Swaps in a minibinder against a type-4 uracil-DNA glycosylase

The target is a bacterial type-4 uracil-DNA glycosylase: MVVTERARKIRSYLENLSIFEDEICLPPVPEPEPRELRVLHGSIDPLPVNLESFGKSISNCQKCPLGKTRTKFVFGDGNPEARIVFVGEAPGGEEDRTGIPFVGRAGKLLDEMLSEVGLTRQHVYICNTLKCRPPNNRDPEESEKAACRPYLRTQLSLISPDIIVCLGRHAASELLGTDEAMGRLRGRVFPYEGMQALVTYHPAYYLRNMTQRVHGESDFQQLRKLFDELPPR

The starting binder has 82 residues: MRLTEREFKRRLEEIKAAAKSKEQMAMRALNLIQAVDMSEQVADKAFRHIENFLHKPMSPDALIERIVILLKYNGVFLPEPQ

Structure prediction before any mutation:
Amino acid sequence: MVVTERARKIRSYLENLSIFEDEICLPPVPEPEPRELRVLHGSIDPLPVNLESFGKSISNCQKCPLGKTRTKFVFGDGNPEARIVFVGEAPGGEEDRTGIPFVGRAGKLLDEMLSEVGLTRQHVYICNTLKCRPPNNRDPEESEKAACRPYLRTQLSLISPDIIVCLGRHAASELLGTDEAMGRLRGRVFPYEGMQALVTYHPAYYLRNMTQRVHGESDFQQLRKLFDELPPR
Amino acid sequence: MRLTEREFKRRLEEIKAAAKSKEQMAMRALNLIQAVDMSEQVADKAFRHIENFLHKPMSPDALIERIVILLKYNGVFLPEPQ
Repeated sequence: MVVTERARKIRSYLENLSIFEDEICLPPVPEPEPRELRVLHGSIDPLPVNLESFGKSISNCQKCPLGKTRTKFVFGDGNPEARIVFVGEAPGGEEDRTGIPFVGRAGKLLDEMLSEVGLTRQHVYICNTLKCRPPNNRDPEESEKAACRPYLRTQLSLISPDIIVCLGRHAASELLGTDEAMGRLRGRVFPYEGMQALVTYHPAYYLRNMTQRVHGESDFQQLRKLFDELPPR
Repeated sequence: MRLTEREFKRRLEEIKAAAKSKEQMAMRALNLIQAVDMSEQVADKAFRHIENFLHKPMSPDALIERIVILLKYNGVFLPEPQ
């Protein structure tokens, strides 16, 4: 039975809330003794084959029409133990040809913005709401996002980041369920299922609107601050 | 103990349905996870999801989904019977 420092902390917190007074009304579920306090040394688990094996298991996906038109499935790329996950919109032409997210011009700008705050691709994980390129780089359809949504949710469960960065309105809409304009969303941090979601424009927007790059710089400085404030893992 | 994915999810769904608070759900989910055979690294990730559930906005359904997916893709569950 696994007893980690985190499990001890959780159990201690809950025991101090007198939670046991309500348990007599719960259904019959096996409950081990709350004092399971074992030292967790001596075990080394291989990192992180579970994310890779999941990606391989879905690489031939045909759950929406984009599976028929894509060249390559673009699962995601980066550190499978990352504390920060970037979520963009969809693969473009370069991503579709290579199978790697954010490798075109927008991806190069993303790399620059990361480096300006002392981060690299080795610190983060990068993916999109869609894993397949829409024809002619059109906007994602809601039915396509819905079909692909389980994959993003699985990636988030397996990576378990502290911070998600929504790159553009499609990522923000997908994760936060909001119709708010990007100008009102960017630079703000929202709760998302136990994580913190920071919203910024997609890097392609900054490429078309260079005067707006100061906002992207500010958003990435805020990302660095959130990252620096994270407790030890 | 070892469980199938279906049986583990069923137990979490029962815990959710019976819990009168997120704290009760968290304690029982913690107990269930500690009873299931898994590596320290996988268990700690599951406990992070429980910790987030206790202290941050997160639905019971999201918690169940996160834990089930985590255990599934880390080889924790027995194969389903045919």

Every structure and every effect on binding described here comes from computation rather than experiment.

Round 1 is E51K. In the starting design, binder Glu51 on helix 3 forms salt bridges with target Arg6 and Lys9 and packs against Arg6 and Ile10. The variant ranks lower and is dropped. Lys51 still reaches Ile10, but the salt bridges are gone and its positive charge sits near Arg6. Trading attraction for repulsion probably explains the drop, though binder Leu30 and His49 also lose contacts.

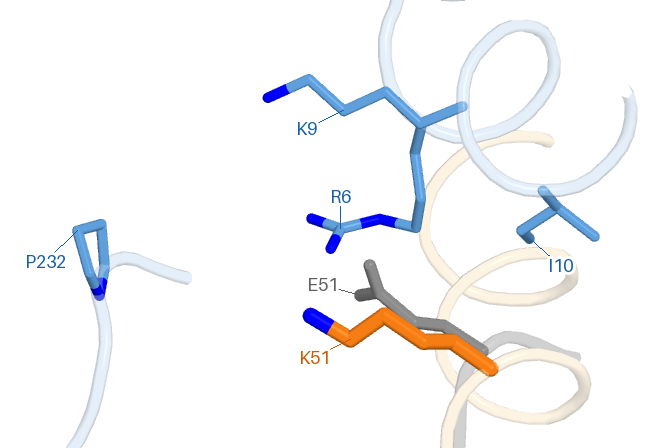
E51K, with the old side chain in gray, the new one in orange and target Arg6, Lys9 and Ile10 in blue. In every panel, a dashed line is a polar contact in that particular model; the discussion ignores those that don't recur across predictions.

Round 2 tries R66Y on helix 4. Binder Arg66 rests on target Ser157 and holds Glu193 by a salt bridge and a hydrogen bond to its backbone, while lying near the like charge of Arg153. The swap is expected to enhance affinity, and this design becomes the parent. Tyr66 keeps the bond to the Glu193 backbone, packs against Ser157, Glu193 and Met195, and bonds to Ser157 through its own backbone. Binder Ser59 also gains hydrogen bonds to Glu193. Broader packing and relief from repulsion seem to outweigh the lost salt bridge.

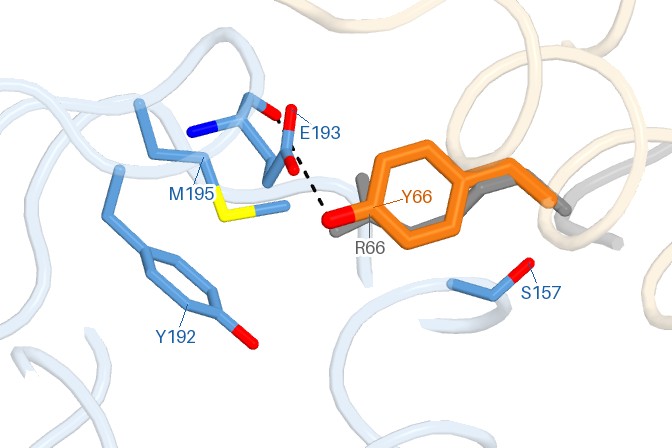
R66Y beside target Ser157, Tyr192, Glu193 and Met195.

Round 3, E7D, shortens binder Glu7, a helix 1 residue with no lasting target contact. The ranking holds level and the parent stays. Asp7 is equally detached, so the interface probably has little to respond to.

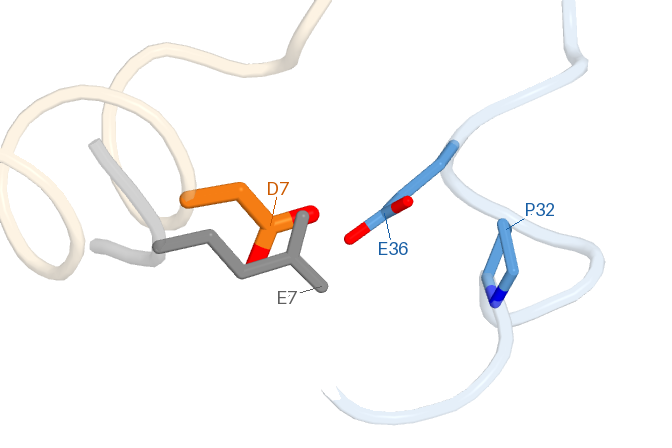
E7D with target Pro32 and Glu36.

In round 4, I50F replaces binder Ile50, which packs against target Ile10 from helix 3. The variant ranks alongside the parent and is not kept. Phe50 only grazes Ile10, and binder Leu30 loses its packing on target Ala7 and Ile10. The larger ring apparently adds no useful surface, and the contacts do not explain why these losses are tolerated.

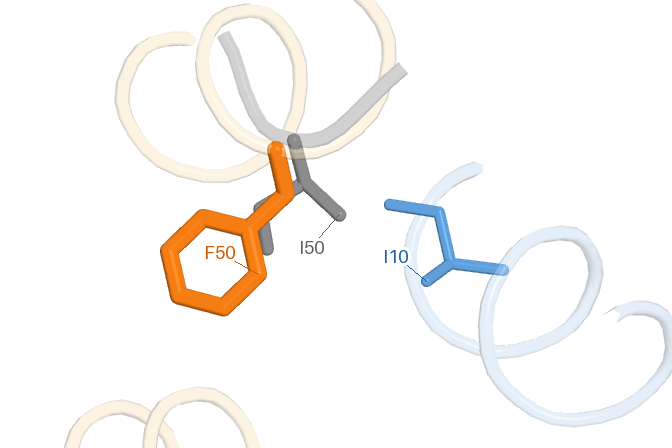
I50F and target Ile10.

Round 5 makes L54I, one helical turn along, where binder Leu54 lies against target Tyr13 and Leu14. Predicted affinity is essentially unchanged, so leucine stays. Ile54 meets the same residues, suggesting that this greasy patch accepts either branching pattern.

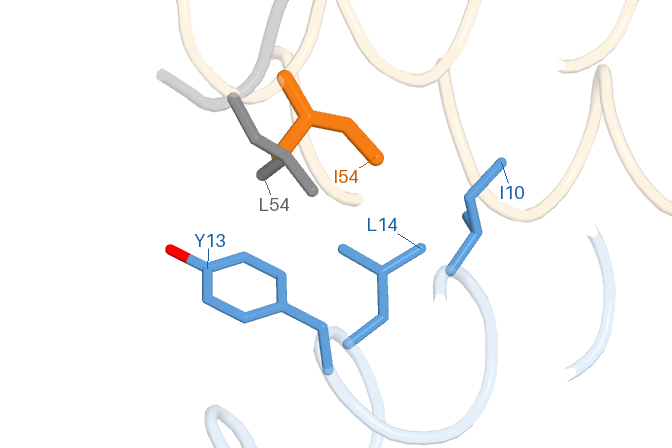
L54I with target Ile10, Tyr13 and Leu14.

Round 6 is K20H, in a binder loop where Lys20 has no steady partner on the target. The rank hardly moves, and the swap is set aside. His20 finds no partner either, which likely explains the indifference.

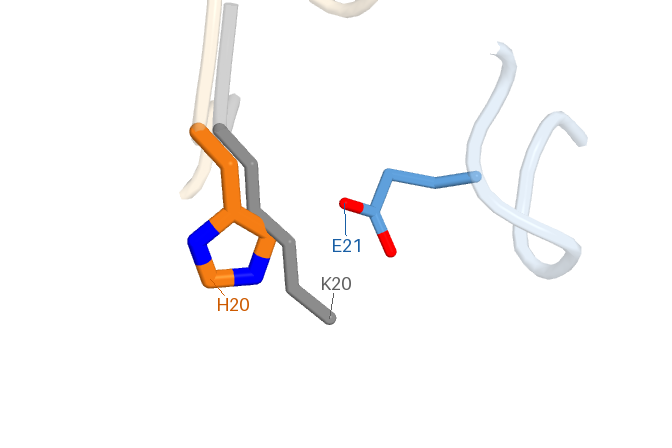
K20H and target Glu21.

Round 7, Y73F, removes the hydroxyl from binder Tyr73, which sits on helix 4 against target Phe54, Thr154 and Leu158. The variant ranks about even with the parent, which is retained. Phe73 packs on the same residues, so the hydroxyl appears dispensable on this largely nonpolar surface.

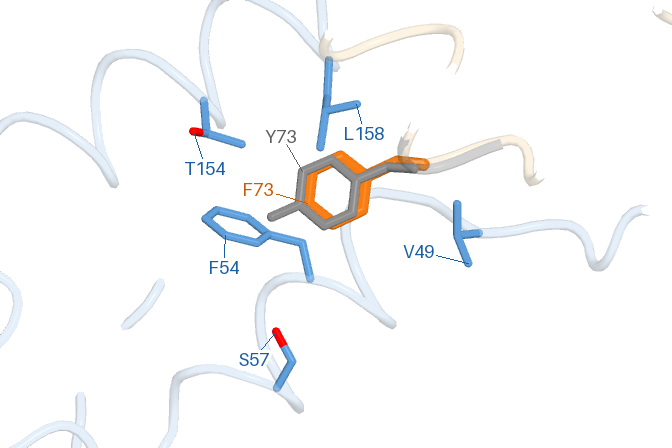
Y73F among target Val49, Phe54, Ser57, Thr154 and Leu158.

In round 8, A43I enlarges binder Ala43, a helix 3 residue touching target Val2. No appreciable change in affinity is predicted, and alanine stays. Despite its size, Ile43 makes no stable contact, and binder Gln34 loses its hydrogen bond to the Val2 backbone. These contacts near the target's N-terminus may count for little.

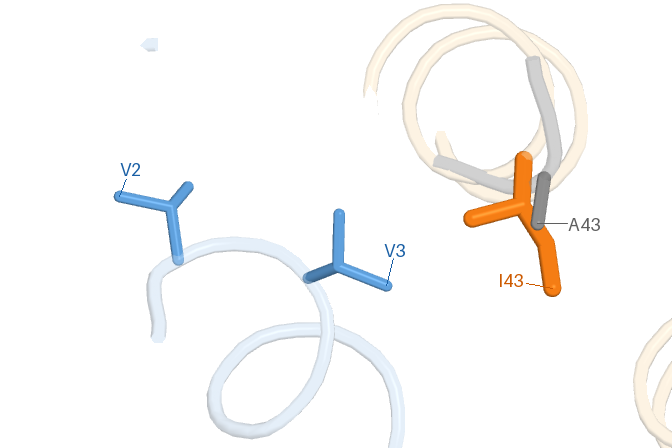
A43I with target Val2 and Val3.

Round 9 returns to the unengaged binder Lys20 with K20R. The ranking is flat and the parent is unchanged. Arg20 just brushes target Glu23 without forming a salt bridge. As with histidine, the side chain seems too peripheral to matter.

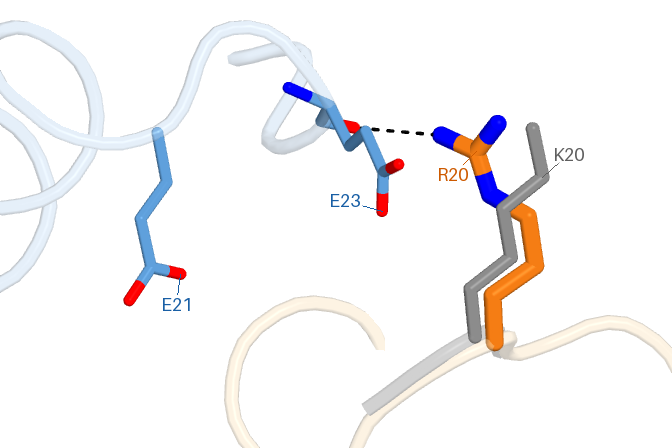
K20R with target Glu21 and Glu23.

Round 10 tests M58K in the loop between helices 3 and 4, where binder Met58 packs on target Glu193 and Gly194. This swap is expected to reduce affinity and is discarded. Lys58 covers the same residues but forms no salt bridge with Glu193, and neighboring binder Ser59 loses its hydrogen bonds to that glutamate. Binder Glu65 and Tyr66 gain contacts, apparently too little to compensate. The lysine may unsettle how the loop sits, while paying a cost for partly shielding its charge from water.

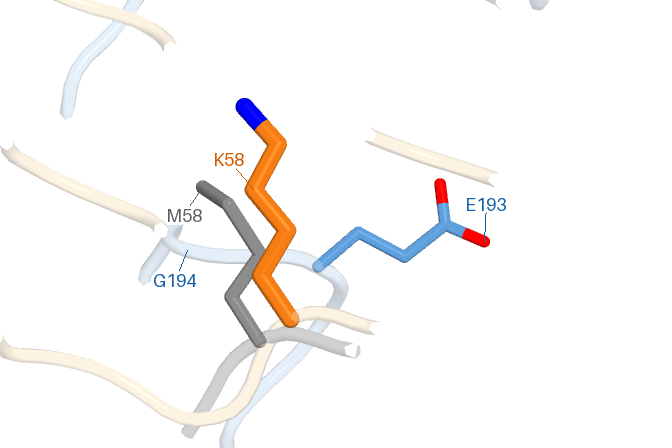
M58K beside target Glu193 and Gly194.

Round 11 is Q41F, on helix 3, where binder Gln41 only skims target Pro48. The design ranks much like the parent and is not adopted. Phe41 makes glancing contact with Asp45, Pro48 and Glu81, and binder Asn74 picks up packing on target Asn50. This polar edge probably offers the ring nowhere to bury itself.

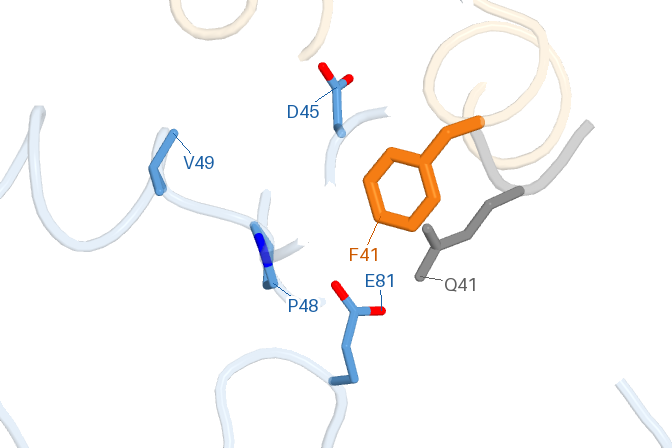
Q41F with target Asp45, Pro48, Val49 and Glu81.

Round 12, R2V, alters the binder's N-terminal loop, where Arg2 faintly touches target Pro32. The predicted effect is negligible, and arginine stays. Valine has no steady contact, while distant binder Asn74 gains packing and a hydrogen bond with target Asn50. Position 2 appears to contribute little with either side chain.

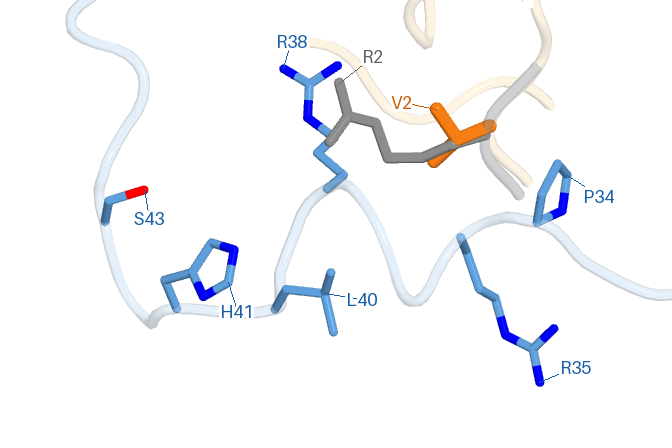
R2V with target Pro34, Arg35, Arg38 and His41.

In round 13, N52K lengthens binder Asn52, which in the parent only lightly meets target Gly194 from helix 3. The variant ranks higher and takes over as the parent. Lys52 packs on Gly194 and hydrogen-bonds to Ser160 and to the backbone of Ser160 and Pro161. Binder Lys45 and His49 also gain packing on Ser160, and Gln34 gains a backbone bond with target Val2. The likely advantage is reach: lysine can deliver its amino group to carbonyl oxygens too distant for asparagine.

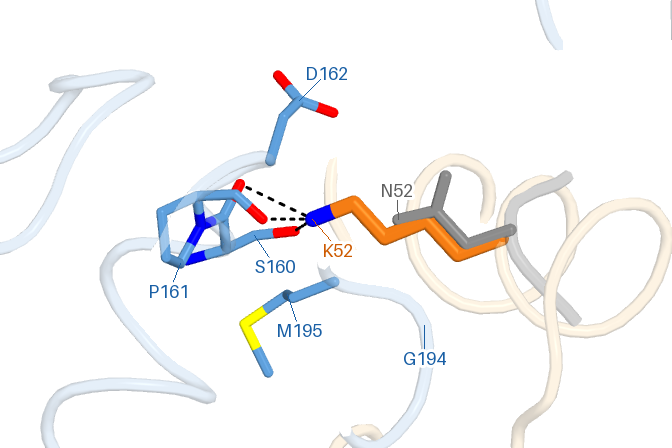
N52K with target Ser160, Pro161, Asp162 and Gly194.

Round 14 applies Y73L to binder Tyr73, still packed against target Phe54, Thr154 and Leu158. The variant ranks far lower and is rejected. The prediction cannot place it reliably on the target, so there are no new contacts to interpret. Since phenylalanine was tolerated, the site probably needs the size and flat face of an aromatic ring, beyond simple hydrophobicity.

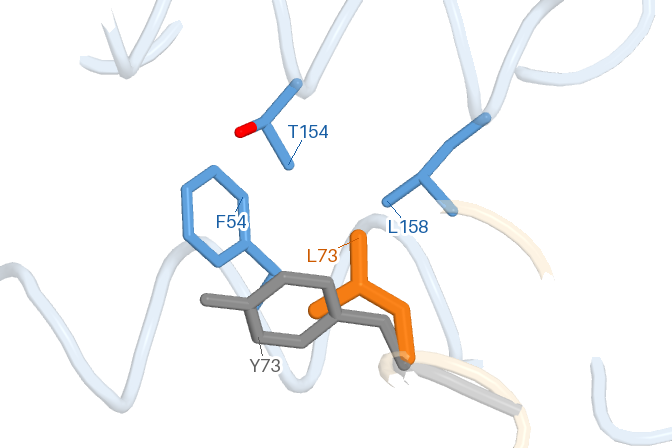
Y73L overlaid on the parent's pose, with target Phe54, Thr154 and Leu158.

Round 15 is K56R, in the loop after helix 3, where binder Lys56 lies against target Gly194. Affinity is expected to rise, and the swap is kept. Arg56 retains Gly194 and extends onto Gln196, although binder Met27 loses packing on target Phe20, as does Tyr66 on Glu193. With the charge unchanged, the benefit may come from arginine's longer reach and broad, flat tip.

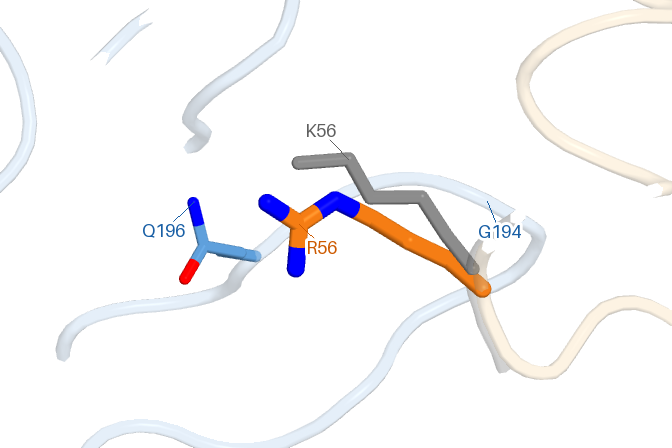
K56R beside target Gly194 and Gln196.

The best design carries R66Y, N52K and K56R, ranks far higher than the start and has a confidently predicted interface: MRLTEREFKRRLEEIKAAAKSKEQMAMRALNLIQAVDMSEQVADKAFRHIEKFLHRPMSPDALIEYIVILLKYNGVFLPEPQ

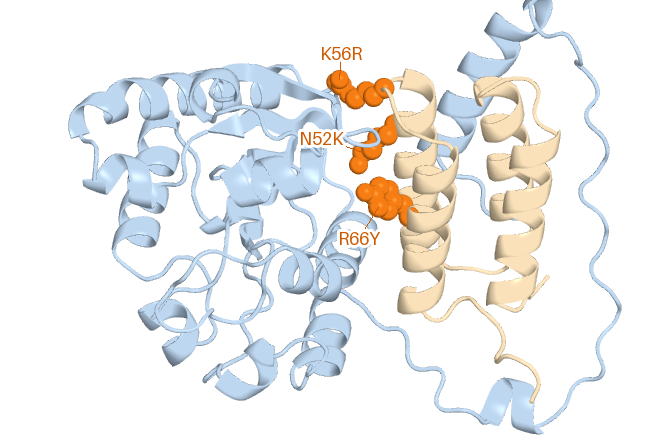
The final complex, with the target in pale blue, the binder in pale orange and the side chains that differ from the start as orange spheres.

The predictions favor a binder that spans the target's N-terminal helix and the surface formed by residues 153–161 and 191–196. At the helix, they favor an acid at binder position 51 facing target Arg6 and Lys9, with nonpolar side chains at 50 and 54 covering Ile10, Tyr13 and Leu14. On the other surface, they favor an aromatic ring at 73 against target Phe54, Thr154 and Leu158, and tyrosine at 66 against Ser157 and Met195. Long, basic side chains suit binder positions 52 and 56, with lysine reaching the backbone of target Ser160 and Pro161 and arginine lying across Gly194 and Gln196. Methionine is preferred at 58, beside the bond from binder Ser59 to target Glu193.

The predictions disfavor lysine at binder positions 51 and 58 and, most strongly, leucine in place of the ring at 73. Extra bulk at 41, 43 or 50 brings no computed gain, nor do the swaps tried at the peripheral positions 2, 7 and 20.